Target, a bacterial cyclophilin-like domain-containing protein: MRVILSLFCLFSFVLGEKMEIFVTIKEQKLKAVLAENSSAKALYKELEKGDIIINASDYGGFEKSGKLPSPLPRNDEQITMQPCDIILYSGQTFVLAYDTNSWLLTRLGKLDGISKDELKKLLGTGDAKIRLSVR

Starting binder: QSEEEIIARLAEIGAQGLSPEEQAARMLEVFIQEGVGMQENQAIIQEYVKQYVDDEEERQELLLAFQDAHRAYHDEHGPGAFPDAAAQ

Here is the predicted structure of the unmutated complex.
Amino acid sequence: MRVILSLFCLFSFVLGEKMEIFVTIKEQKLKAVLAENSSAKALYKELEKGDIIINASDYGGFEKSGKLPSPLPRNDEQITMQPCDIILYSGQTFVLAYDTNSWLLTRLGKLDGISKDELKKLLGTGDAKIRLSVR
Amino acid sequence: QSEEEIIARLAEIGAQGLSPEEQAARMLEVFIQEGVGMQENQAIIQEYVKQYVDDEEERQELLLAFQDAHRAYHDEHGPGAFPDAAAQ
């Protein structure tokens, strides 16, 4: 009985509570709300082991992106990503969108508390160093 | 070369019965050779599959292979890998 209640509480915590991570760019720490899918859950579990640093490059004039240390489960859909969306491309490429693009992609989450223009300015031109953390 | 002419070249590649990965590599070479910009690459390959590839799974497979090749090329050559869209 108590073991079942503990598993149910843990399961409810994962399903009933928004998973949040932090995305740090140029010393500015931003909150991101993760999507409710196996890809986002796997990202969260990797971050529990330690921070991930992405040396992201500009791609296409709409995103900064770079490889994660290991692939995550894919949940690809035909979507149009919006500024501040956090995306997984092809199971291992972390994507932070600052403009729109339509492609076969997996949603990971969305930055909170920053506008498109603020994000684009913060990211700057060219490469951007992005730190992902649970804390 | 015009977008229509580029799509015709992609169609010639697509007719060769190559793997998705080889098709993608060949098609990327066309964009590089013709100096097609970063976002224009994506728009043209999406238009190609709409016109020439009937099977949705084949479309998705090629688009994923193309994006993998495109991203790998961009990673290898840096931000100047493709001309900006204004160059065309």

Every structure and binding outcome here is a computed prediction, not an experimental measurement.

## Trial 1: M38R

Problem: The starting binder is our first template, the design to beat. What does the replacement M38R do in its helix 3?

Solution: Predicted affinity is lower. M38 rests against target Y59 and G60, whereas the arginine variant cannot be placed on the target with confidence. A charge may be unwelcome where the nonpolar methionine sits.

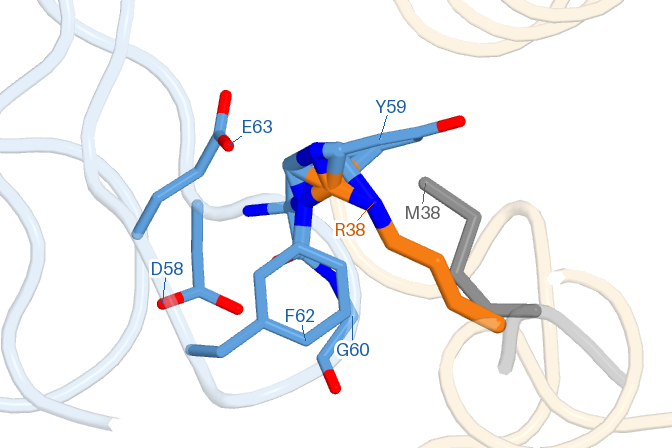
M38R near target Y59, G60 and F62, with the old side chain in gray, the new one in orange and target residues in blue. Throughout, dashed lines are the polar contacts of just the one model drawn; the text counts only contacts that most of the models share.

## Trial 2: Q39Y, R71Y, H74R

Problem: What if Q39Y in helix 3 joins R71Y and H74R in helix 4?

Solution: The variant underperforms the template in silico. In the template, Q39 hydrogen-bonds to the target's G60 backbone, H74 leans on target Y59, and R71 forms a salt bridge with target E63. The variant has no reliably modelled complex, and no single replacement can be blamed.

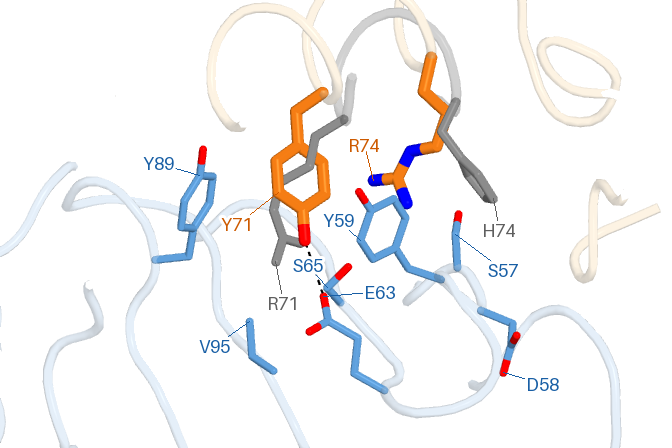
R71Y and H74R beside target Y59, E63, S65 and Y89.

## Trial 3: Q67G

Problem: Q67G removes a side chain from helix 4. Which way does the prediction move?

Solution: Predicted affinity is much higher, and Q67G enters the template. Q67 hydrogen-bonds to target Y59 and lies against Y59, Y89 and W103; glycine only grazes Y89 and W103. Elsewhere, binder M38 reaches target F62, and binder Q39 and H74 gain hydrogen bonds to target N101 and the G60 backbone, respectively, although binder H70 stops packing against target Y59. Perhaps the glutamine acts as a spacer, and its removal lets the helices settle.

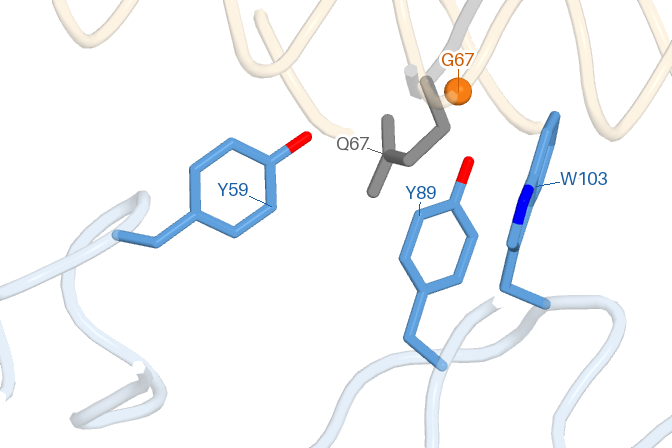
Q67G among target Y59, Y89 and W103.

## Trial 4: Q42F

Problem: How does an aromatic ring fare in helix 3, with Q42F?

Solution: It underperforms badly in silico. Q42 touches target W103, and phenylalanine adds Y59 and F62. However, binder M38 loses target F62, and binder Q39 loses its hydrogen bonds to target N101 and the T100 backbone. The ring seems to win its contacts at its neighbours' expense.

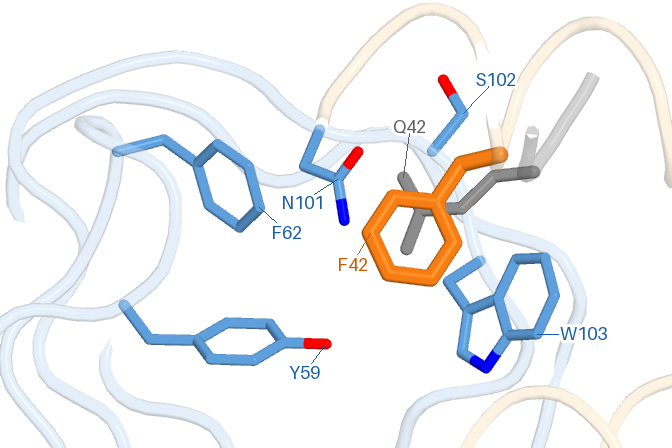
Q42F with target Y59, F62, N101 and W103.

## Trial 5: Q42N

Problem: At the same position, Q42N keeps the amide and shortens the chain by one carbon. What follows?

Solution: Predicted affinity is far lower. Glutamine lies against target W103, but the asparagine variant yields no dependable arrangement to compare. Considered alongside phenylalanine, it suggests that this site is particular about length and shape.

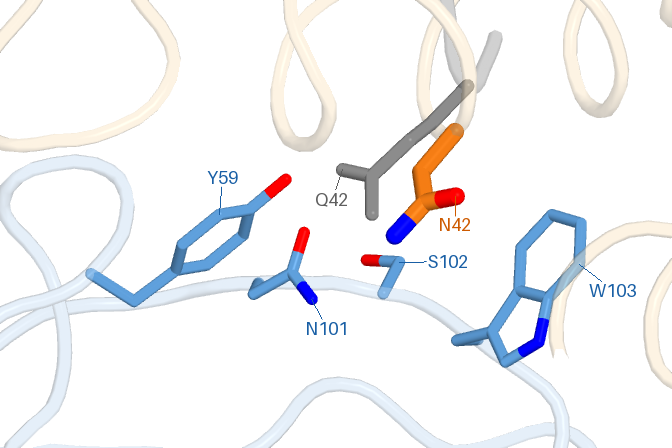
Q42N near target N101, S102 and W103.

## Trial 6: D68G

Problem: What happens when D68G puts a second glycine beside G67 in helix 4?

Solution: The template outperforms this variant by a wide margin in silico. D68 hydrogen-bonds to target Y89 through its side chain and backbone, while glycine hardly meets that tyrosine. New packing by binder L64 and H70 does not compensate. Adjacent glycines may also loosen the helix.

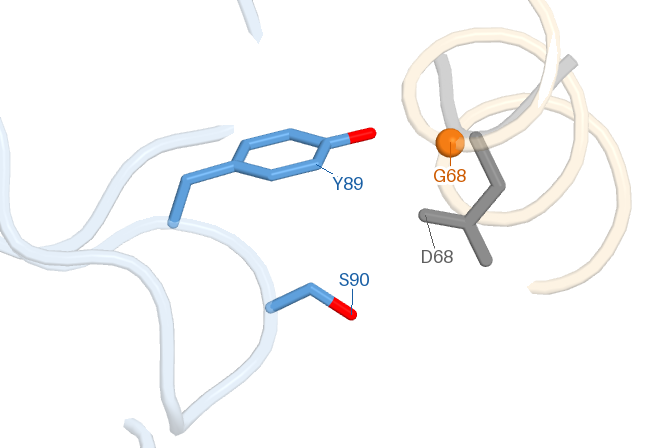
D68G next to target Y89 and S90.

## Trial 7: R71F

Problem: R71F trades a positive charge in helix 4 for a nonpolar ring. How does the trade turn out?

Solution: Predicted affinity is sharply lower. R71 packs against target Y59 and Y89, pairs with the negatively charged E63 and hydrogen-bonds to S65. Phenylalanine keeps only the Y59 contact. This patch appears to need arginine's combination of a long stem and a charged, hydrogen-donating tip.

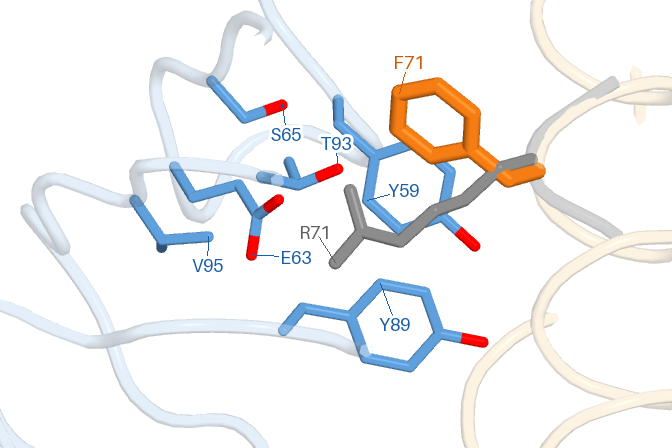
R71F facing target Y59, E63, S65 and Y89.

## Trial 8: Q46L

Problem: Q46L makes a polar position in helix 3 hydrophobic. What would you expect?

Solution: The variant outperforms the template in silico and takes its place. Q46 hydrogen-bonds to target Q78 and the S102 backbone while touching W103. Leucine gives up those bonds and packs against Q78 and W103, and binder L63 picks up target L104. Nonpolar cover for the tryptophan may be worth more than hydrogen bonds that water could also supply.

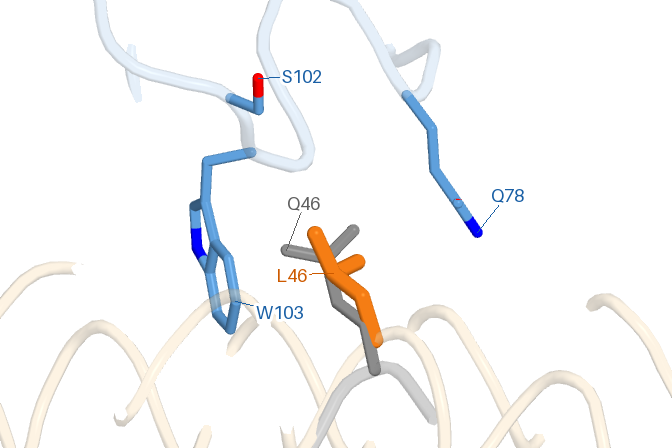
Q46L beside target Q78, S102 and W103.

## Trial 9: L63I

Problem: In helix 4, L63I moves a side-chain branch closer to the backbone. Does it matter?

Solution: Predicted affinity is about the same, so the template keeps leucine. Either residue sits against target W103 and L104, which suggests that this hydrophobic patch tolerates a small change of shape.

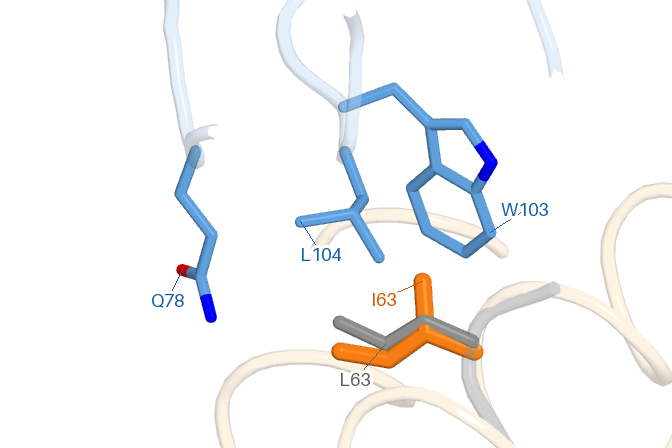
L63I against target W103 and L104.

## Trial 10: H74L

Problem: How does leucine do farther along helix 4, with H74L?

Solution: It underperforms heavily in silico. Like histidine, leucine touches target Y59, but it cannot keep the hydrogen bond to the G60 backbone. The backbone of binder L64 also loses its bond to target Y89. Packing alone seems insufficient at position 74.

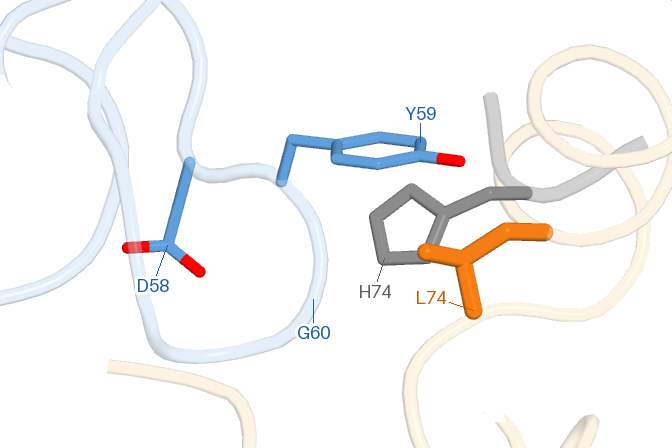
H74L near target D58, Y59 and G60.

## Trial 11: Q42E, Q60D, H74Y

Problem: What comes of combining Q42E in helix 3 with Q60D and H74Y in helix 4?

Solution: Predicted affinity is higher, and all three join the template. E42 keeps the hydrogen bond to target N101 and the W103 contact that Q42 makes by this stage. D60, like Q60, touches target L104. Y74 preserves histidine's contact with target Y59 and bond to the G60 backbone, and adds packing against G60. Binder L46 also reaches target S102. The extra packing may help, but the replacements' separate contributions are unknown.

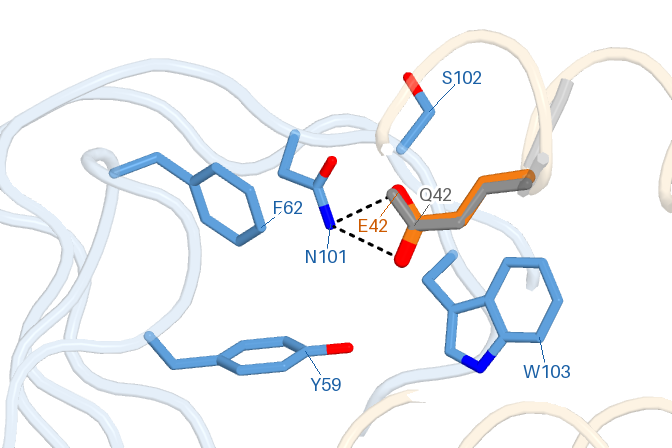
Q42E with target N101, S102 and W103.

## Trial 12: R71V, D84Q, Q88Y

Problem: R71V in helix 4 comes with D84Q and Q88Y in the binder's tail loop. What is the net effect?

Solution: Predicted affinity is much lower, and no trustworthy binding geometry emerges. In the template, D84 has no lasting target contact and Q88 only brushes target K120 and T125. Valine cannot reproduce arginine's bonds to target E63 and S65, making R71V the likeliest cause, though it is not tested alone.

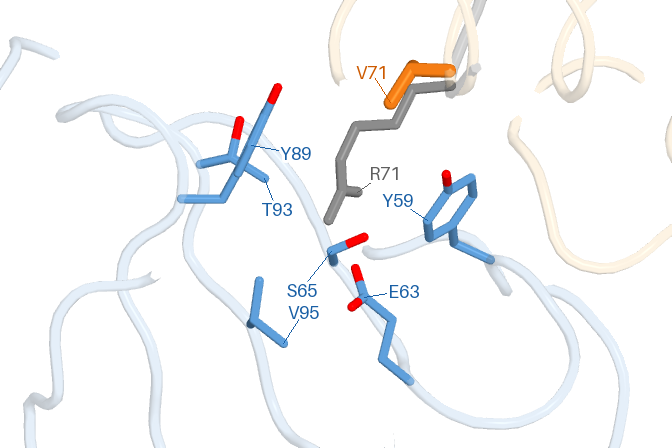
R71V, with the variant laid onto the earlier design's pose, near target Y59, E63, S65 and Y89.

## Trial 13: E42D, L46I, L64F

Problem: Suppose helix 3 takes E42D and L46I while helix 4 takes L64F. How does the design compare?

Solution: It underperforms the template in silico. F64 retains leucine's contacts with target Y89, S90 and L104 and adds R74 and D76. But the shorter D42 loses the bond to target N101, I46 loses target Q78 and S102, and binder L63 also leaves Q78. These losses may outweigh the gains, although the effects cannot be separated.

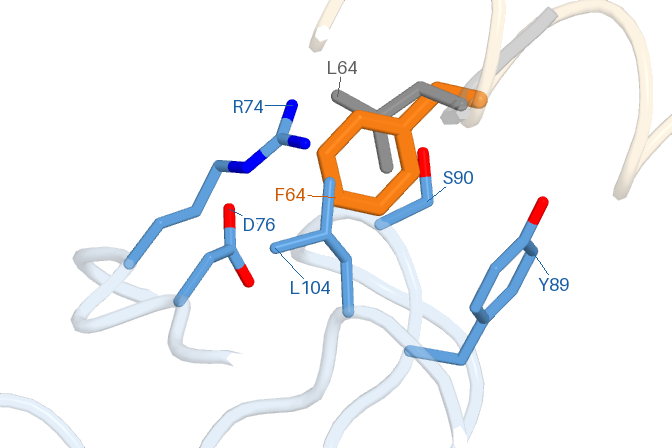
L64F among target R74, D76, Y89, S90 and L104.

## Trial 14: D60N

Problem: D60N removes a negative charge from helix 4. What does that do?

Solution: Predicted affinity is essentially unchanged, and D60 stays. Aspartate and asparagine are similar in size and each touches target L104, so the charge seems to matter little here.

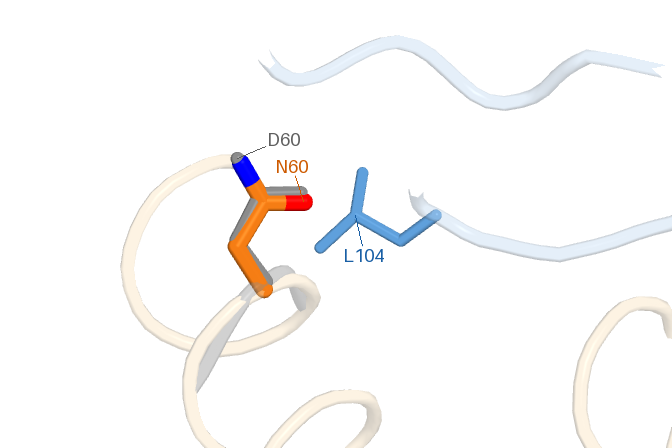
D60N beside target L104.

## Trial 15: L63Y, D68L, A85G

Problem: What about L63Y and D68L in helix 4, together with A85G in the tail?

Solution: In silico, the variant greatly underperforms. Y63 holds target W103 and L104 but loses Q78, L68 loses aspartate's hydrogen bonds to target Y89, and G85 gives up a faint contact with target G60. Binder L46 and D60 lose packing too, and binder L64 loses its backbone bond to target Y89. The earlier D68G result makes D68L a suspect, without clearing the others.

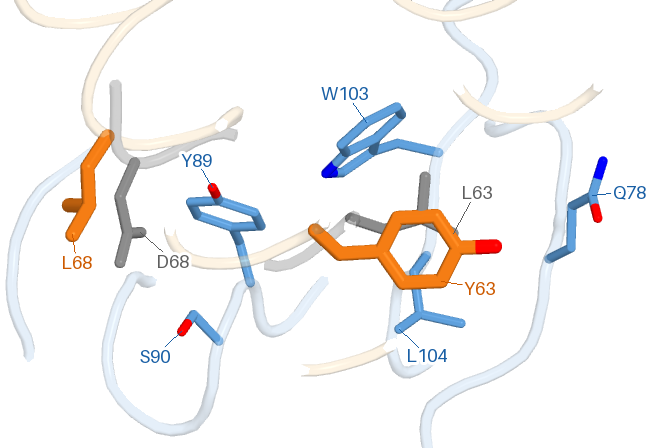
L63Y and D68L with target Q78, Y89, W103 and L104.

## Trial 16: A87Q

Problem: A87Q puts a longer, polar side chain in the tail. How does the prediction respond?

Solution: The variant is about level with the template in silico and is not adopted. Neither alanine nor glutamine makes a persistent contact with the target, which probably explains the indifference.

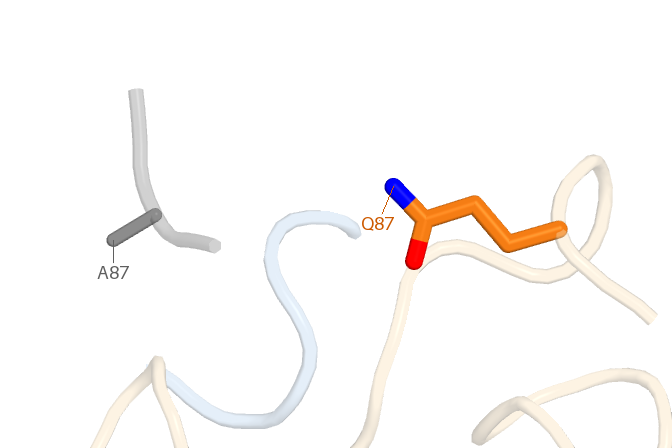
A87Q, with the old binder laid onto the new pose and no target residue close enough to draw.

## Trial 17: F66Y

Problem: F66Y adds a hydroxyl to a ring in helix 4. What is its effect?

Solution: Predicted affinity barely moves, and the template keeps F66. Either ring rests on target W103. A new hydrogen bond from the backbone of binder L63 to target W103 brings no evident advantage.

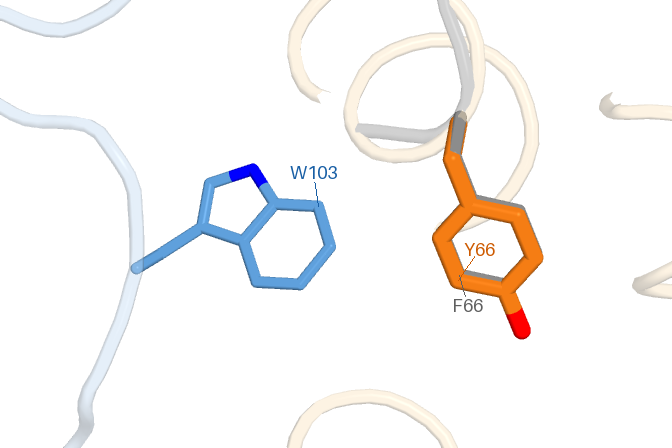
F66Y next to target W103.

## What the target wants

The best design carries Q42E, Q46L, Q60D, Q67G and H74Y. Its interface is confidently modelled, and its predicted affinity is much higher than the starting binder's.

Final binder: QSEEEIIARLAEIGAQGLSPEEQAARMLEVFIQEGVGMQENEAIILEYVKQYVDDEEERDELLLAFGDAHRAYYDEHGPGAFPDAAAQ

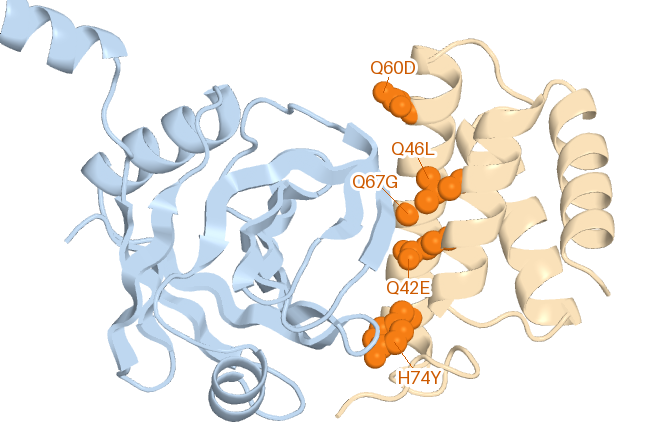
The whole final complex, with the target in pale blue, the binder in pale orange and the side chains that differ from the start as orange spheres.

The predictions favor hydrophobic cover for target W103 and L104, supplied by binder I45, L46, L63, L64 and F66. Nearby, binder M38 lies against target Y59, G60 and F62, while binder Q39 bonds to target T100 and N101. At binder position 42, they favor glutamine or glutamate, which can reach target N101, over shorter or aromatic side chains.

Around target Y59 and Y89, the predictions favor specific polar partners on helix 4: aspartate at 68 for target Y89, arginine at 71 for target E63 and S65, and a hydrogen-bonding ring at 74, tyrosine or histidine, for the target's G60 backbone. At binder position 67, glycine is strongly preferred to glutamine. Binder positions 60, 63 and 66 tolerate conservative replacements, and 87 accepts glutamine.

By the same predictions, the things to avoid are arginine at 38, the loss of polar groups at 68, 71 or 74, and bulk that adds local contacts while disturbing established ones nearby.